# Tuning a minibinder against a helix-turn-helix protein

The target is Helix-turn-helix type 11 domain-containing protein.

Target sequence: MSKVNLEEQDNGRQNRILLDCFRKVLDERLTKKQKFIVEFLQVNRPDNITRLAKFLSQELDCSESCVWNNLNALKRCGLVVNGENRPVRLSDVCIVVFRGDSNG

Starting binder: MEKDVNFSKEAQKIVYKLLFKFGKKMSRKQLLRILREVYEENGSRSIFKELVKYARGFSPKLYKKIKEVVKEIL

This is the structural model for those sequences.
């Protein structure tokens, strides 16, 4: 068995374990409102930022200002980004972290 | 065919950077609990070597904390 094949296999396994570690850290560090927003963006693709802010305000039972504060916090930590031709979305890294569950 | 995740090296560095941004704000006890769970679930020593390596480039406080936690686990 070649050393190159073992390193490639270890690298893929290391990435999976790294994501598991990151997922556990996020679960510890995100607020309930922030978790809801991240979970919502995993399964929904909103097309209107004003409508999104109003919807989240109603769902989270908080002001629209509170929603914007939480969205900005998620942007600052790199989990949420603005799309070029679409409203706010999960960053590519965040999508991989939450979708890449190896247990399926 | 495998369940492993295919990352570019640039993406991997971004994940480590984000992990440490959050980890910097966590207590030693919180980090120990989480990293011990990761070790018990996976058994890999190599991920912890990588964590220490990347933490060294991030901040001295985090580096010391990560080293101590990893030493206690391994």

Every structure and binding outcome here comes from a computed prediction of the interface, not from a measurement.

## Round 1: V38W and S46L

In the binder's second helix, V38 rests against target C21 and K24, while S46 in its third helix hydrogen-bonds to target Q14. What do V38W and S46L do?

Result: The pair is predicted to diminish binding sharply, and no reliable bound arrangement emerges. Tryptophan may be too large for valine's space, and leucine cannot make serine's side-chain hydrogen bond.

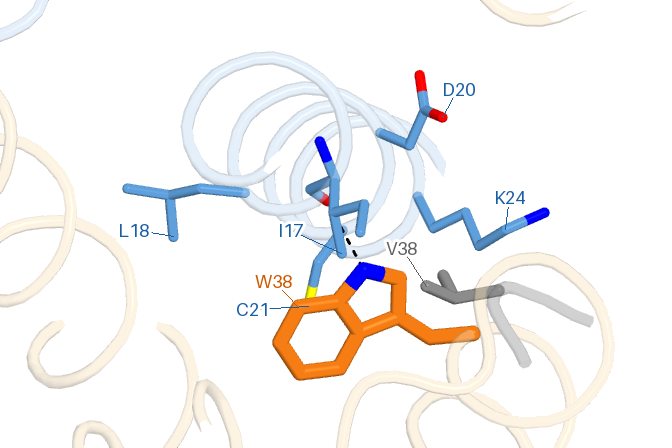
V38W beside target C21 and K24, with the old side chain gray, the new one orange and target residues blue. Dashes in these pictures mark polar contacts in a single prediction; some don't hold up in repeat predictions, and the text doesn't count them.

## Round 2: Q12K and S46K

Binder Q12, in helix 1, hydrogen-bonds to target N15, as S46 does to target Q14. How does the added positive charge of Q12K and S46K fare?

Result: Predicted binding is about the same, so the start remains the working design. K12 keeps the hydrogen bond, and K46 lies against target Q14 and forms a salt bridge with target D10, without evident benefit.

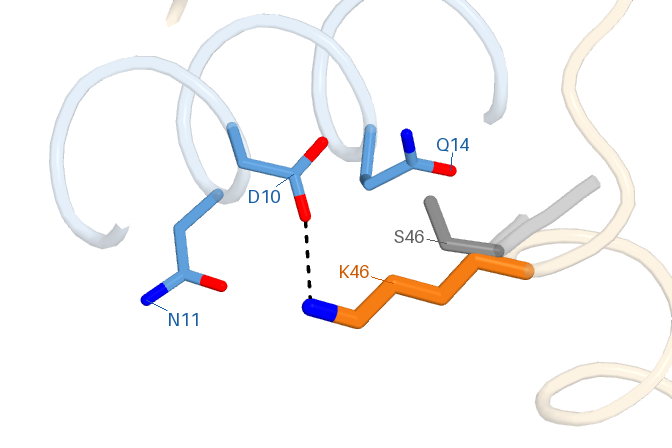
S46K with target D10, N11 and Q14.

## Round 3: M26N and E37W

The binder's loop residue M26 contacts target V25, E28 and R29, and E37 in helix 2 forms a salt bridge with target K24. What follows from M26N and E37W?

Result: The variant underperforms badly in silico and cannot be placed on the target with confidence. Losing methionine's nonpolar packing, losing the charge pair or adding tryptophan's bulk could each contribute.

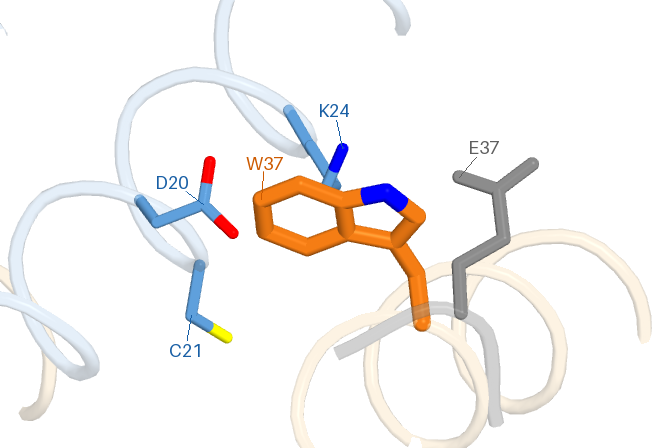
E37W laid onto the earlier design's pose, near target D20, C21 and K24.

## Round 4: E37D and N42H

Along binder helix 2, E37 pairs with target K24, while N42 touches target I17 and makes a backbone hydrogen bond to target R13. Do E37D and N42H change the picture?

Result: The variant holds level in silico and is set aside. The shorter D37 hardly reaches target K24, while H42 keeps both contacts and adds a hydrogen bond to target D20. The loss and gain may cancel.

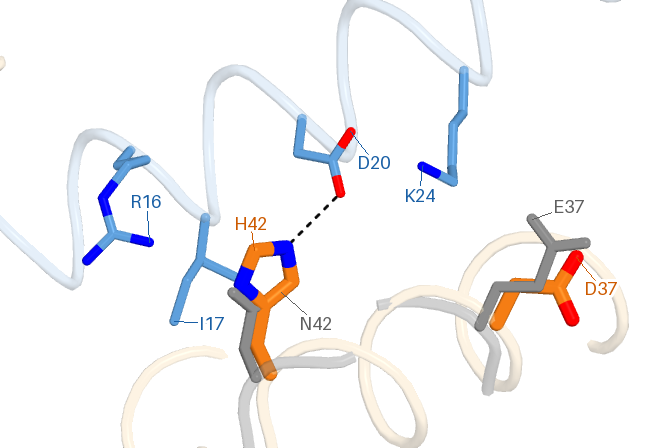
N42H and E37D with target I17, D20 and K24.

## Round 5: D4K and I47V

D4, in the binder's opening loop, has no steady partner, and I47 in helix 3 leans on target I17 and L18. What comes of D4K and I47V?

Result: Predicted binding hardly moves, and neither is kept. K4 grazes target Q9, and the smaller V47 trades target L18 for Q14. Binder L35 replaces binder L19 against target C21, so contacts seem mostly to be reshuffled.

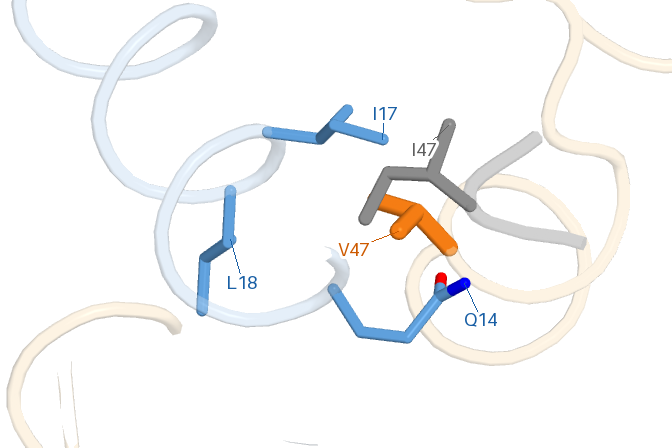
I47V with target Q14, I17 and L18.

## Round 6: L18V and E50F

Binder L18, in helix 1, sits against target F22 and G78, while E50 in helix 3 only brushes target Q14. How do L18V and E50F compare?

Result: They roughly tie with the working design in silico and are dropped. Valine keeps both of leucine's partners, suggesting that a smaller side chain suffices. F50 remains at the fringe, with little to pack against.

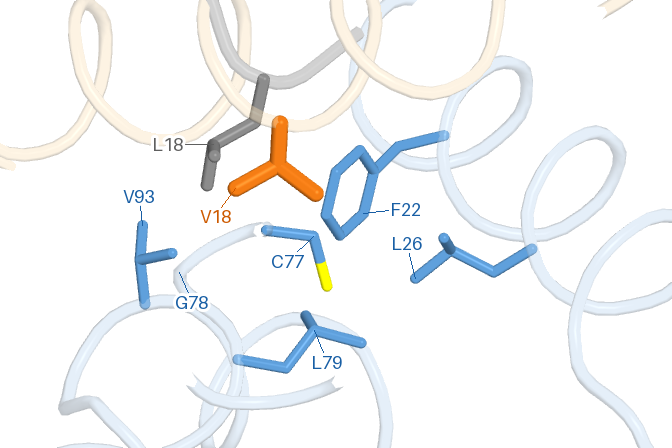
L18V with target F22, G78 and V93.

## Round 7: K3Y and F22E

The binder's loop residue K3 makes no lasting contact, whereas its F22, in helix 1, nestles among target F22, V25, L26, R29 and C77. What happens with K3Y and F22E?

Result: These substitutions are predicted to diminish binding greatly, leaving no trustworthy pose. The likely cause is a charge replacing a ring in a largely nonpolar pocket, though F22E is not tested alone.

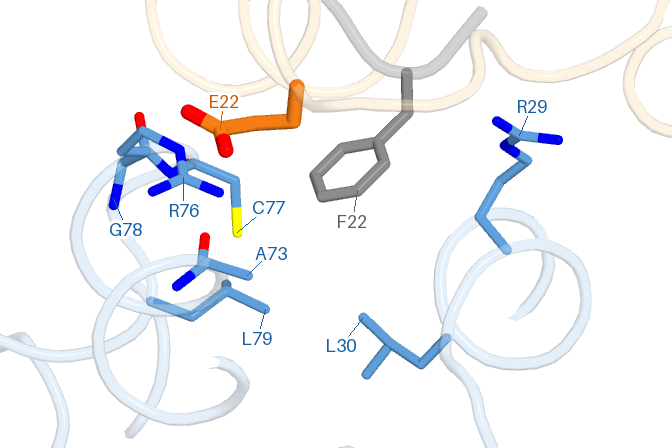
F22E laid onto the earlier design's pose, near target R29, L30, C77 and L79.

## Round 8: Q12K and I47F

Binder Q12 hydrogen-bonds to target N15, and I47 meets target I17 and L18. What is the effect of combining Q12K with I47F?

Result: The combination is predicted to boost binding and becomes the working design. K12 keeps the hydrogen bond, while F47 holds both neighbours and also reaches target C21. In the binder's loop, D4 gains contact with target R13, and V5 forms a backbone hydrogen bond with target G12. The ring plausibly covers the nonpolar surface more fully, although neither substitution is isolated.

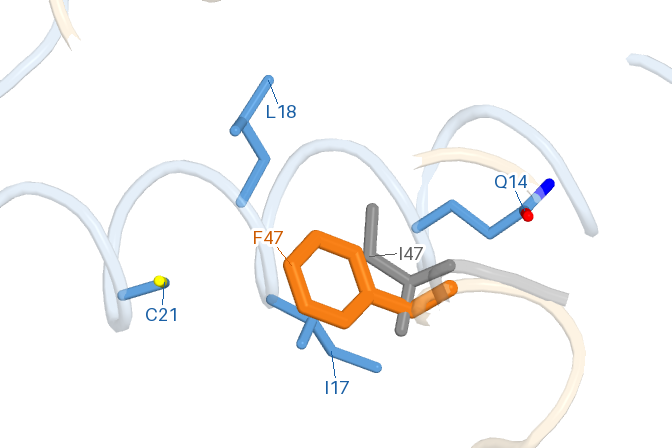
I47F with target I17, L18 and C21.

## Round 9: Y16Q and E37Q

Y16, in binder helix 1, lies against target L18, and E37 pairs with target K24. Where do Y16Q and E37Q lead?

Result: This variant underperforms in silico. Both glutamines still touch those partners, but the salt bridge disappears, as do the loop contacts gained in round 8. The missing charge and the smaller nonpolar surface may both matter.

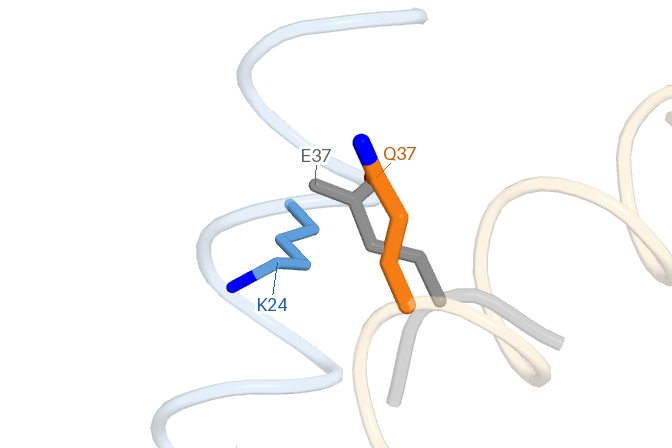
E37Q with target K24.

## Round 10: K25Y and L35Y

K25, in binder helix 1, skims target R29, and L35 in helix 2 skims target C21. How does the design respond to K25Y and L35Y?

Result: It underperforms by a wide margin in silico. Y25 still only skims target R29, and Y35 has no steady partner. The binder shifts, losing loop contacts with target G12, R13 and R16, perhaps to accommodate the extra bulk.

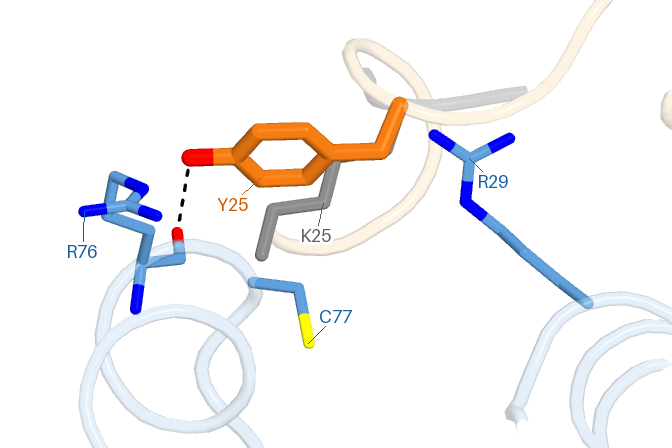
K25Y near target R29, R76 and C77, with the old binder laid onto the new pose.

## Round 11: F7L and S46N

F7, in the binder's opening loop, touches target N15, L19 and V96, and S46 hydrogen-bonds to target Q14. What do F7L and S46N bring?

Result: Computed binding stays much the same, and the working design stands. L7 retains only target N15, but binder V15 picks up target L19, which may compensate. N46 bonds to target D10 instead of Q14.

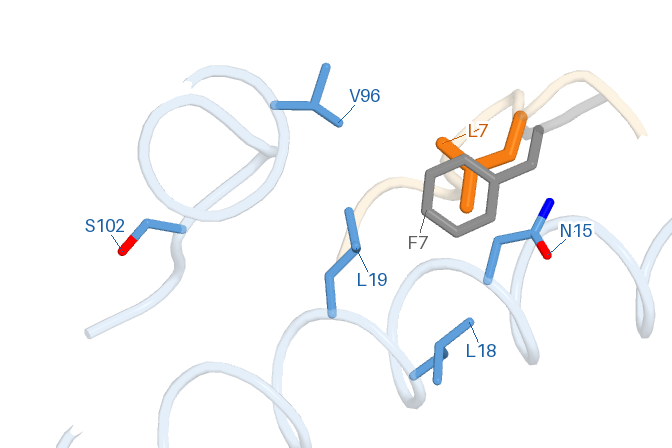
F7L with target N15, L19 and V96.

## Round 12: D4P and L18V

Binder D4 now touches target G12 and R13 and forms a salt bridge with target R16. Binder L18 meets target F22 and V93. Do D4P and L18V make a difference?

Result: No clear difference appears in silico, so neither is adopted. V18 keeps both partners, while P4 keeps only target G12. The contacts do not explain why losing the salt bridge costs so little.

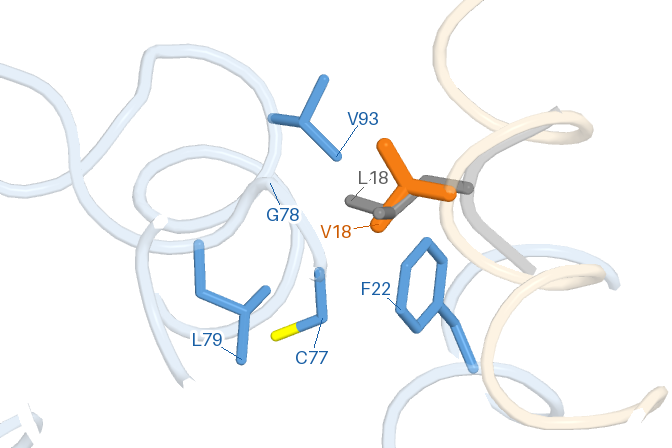
L18V with target F22, L79 and V93.

## Round 13: I14A and L18V

In binder helix 1, I14 and L18 both contact target V93, and the latter also meets target F22. What does trimming them with I14A and L18V do?

Result: The trimmed variant outperforms the working design in silico and replaces it. A14 scarcely reaches target V93, V18 keeps both partners, and binder K21 gains target C77, though some packing on target F22 and E28 is lost elsewhere. Smaller side chains may let the helix settle better. Earlier pairs containing L18V were neutral, which points to I14A or the combination.

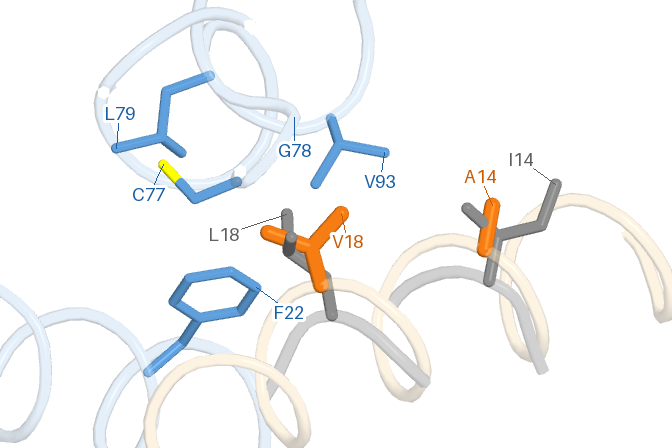
L18V and I14A with target F22, C77 and V93.

## Round 14: Y16Q and F22Y

Binder Y16 rests on target L18, and binder F22 is surrounded by target V25, L26, R29, L30, C77 and L79. How do Y16Q and F22Y fare?

Result: Together they are predicted to diminish binding severely. Q16 keeps its partner, but Y22 loses target L30 and L79, suggesting that a hydroxyl suits this pocket poorly. Y16Q also featured in round 9's decline and may share the blame.

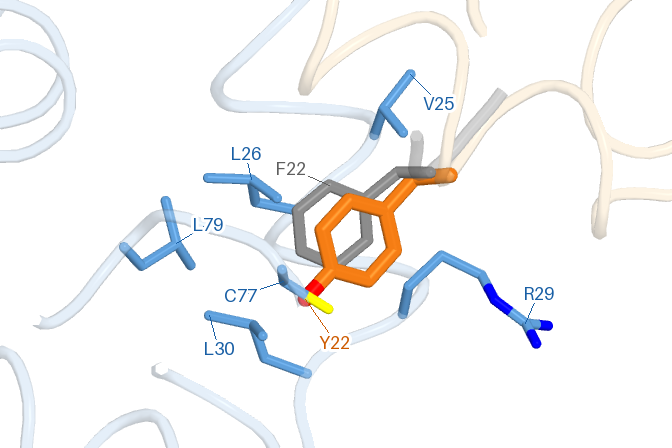
F22Y with target V25, L26, L30 and L79.

## Round 15: F7L and G23M

Binder F7 contacts target N15, L19 and V96, while G23 in helix 1 has no regular partner. What happens when F7L accompanies G23M?

Result: The pair is predicted to boost binding, and both substitutions join the working design. L7 keeps only target N15, and M23 lightly touches target C21 and V25. Binder F22 regains target F22, while K21 loses its hydrogen bond to the backbone of target R76. Methionine may fill a gap or steady the helix better than glycine, but its effect is not separated from that of F7L.

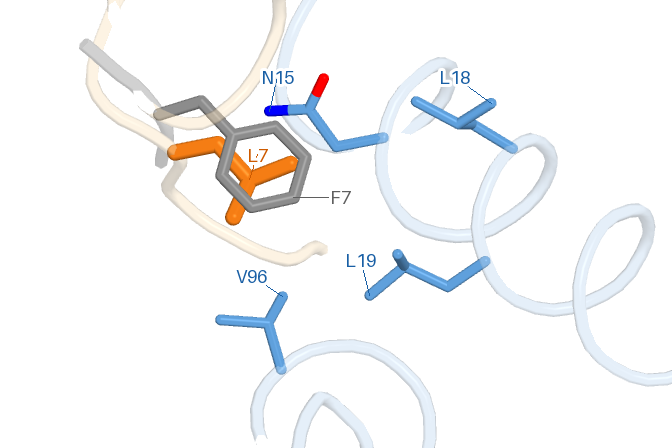
F7L with target N15, L18, L19 and V96.

## Round 16: M1N and L19Y

M1, at the binder's tip, has no stable contact, and binder L19 in helix 1 sits against target F22 and V25. What do M1N and L19Y yield?

Result: The variant underperforms in silico, even though Y19 adds target L18 and C21 to its neighbours. A polar hydroxyl in this nonpolar patch may cost more than the added packing returns.

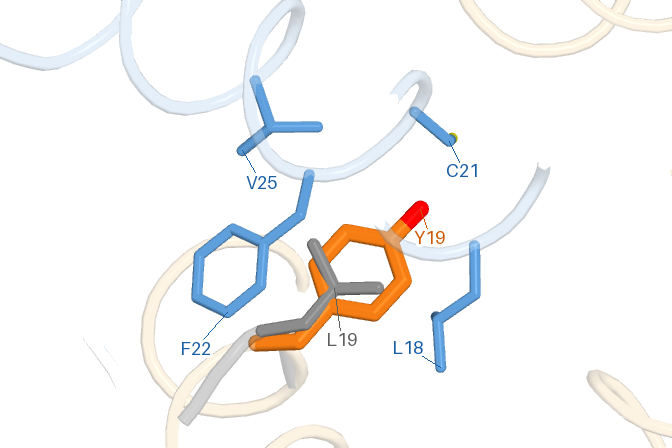
L19Y with target L18, C21, F22 and V25.

## Round 17: M1I and M23W

Binder M1 still lacks a partner, and M23 just reaches target C21 and V25. How do M1I and M23W perform?

Result: They are predicted to diminish binding. I1 finds no steady contact. W23 presses more fully against target C21 and V25, but binder M26 loses target V25 and binder I34 loses target E28, so the large ring may crowd its neighbours.

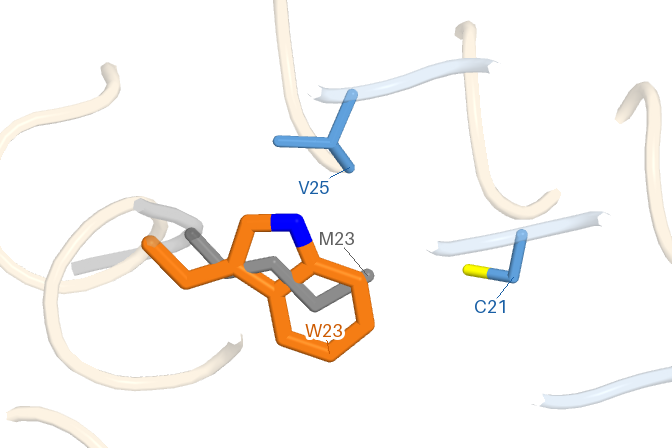
M23W with target C21 and V25.

## What this target wants from a binder

The best design is the one from round 15, which far outperforms the start in silico and has a confidently predicted interface. It carries F7L, Q12K, I14A, L18V, G23M and I47F.

Final binder: MEKDVNLSKEAKKAVYKVLFKFMKKMSRKQLLRILREVYEENGSRSFFKELVKYARGFSPKLYKKIKEVVKEIL

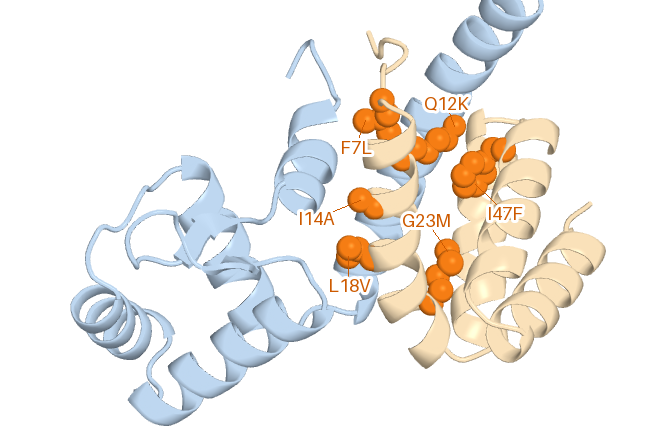
The final complex, with the target pale blue, the binder pale orange and side chains that differ from the start as orange spheres.

The predictions favor a nonpolar core with carefully sized side chains. Phenylalanine at binder position 22 fills the pocket lined by target V25, L26, L30, C77 and L79, and another at 47 covers target I17, L18 and C21. Binder V15, Y16 and L19 cover target L18, F22 and V25 between them, with I34 and V38 alongside. Small residues at 14 and 18 and methionine at 23 also do well, although all the evidence comes from paired substitutions.

Around that core, the favored design sets acidic E37 and E41 against target K24, Q30 and R33 against target E28, and a hydrogen-bond donor at 12 against target N15. Binder V5 holds the opening loop against the target helix, while positions 4, 7 and 46 appear more tolerant.

The predictions disfavor variants with a charge or hydroxyl at binder position 22, polar amides at 16 or 26, or large aromatics at 19, 23, 25, 35, 37 or 38. Touching more of the target does not by itself improve predicted binding.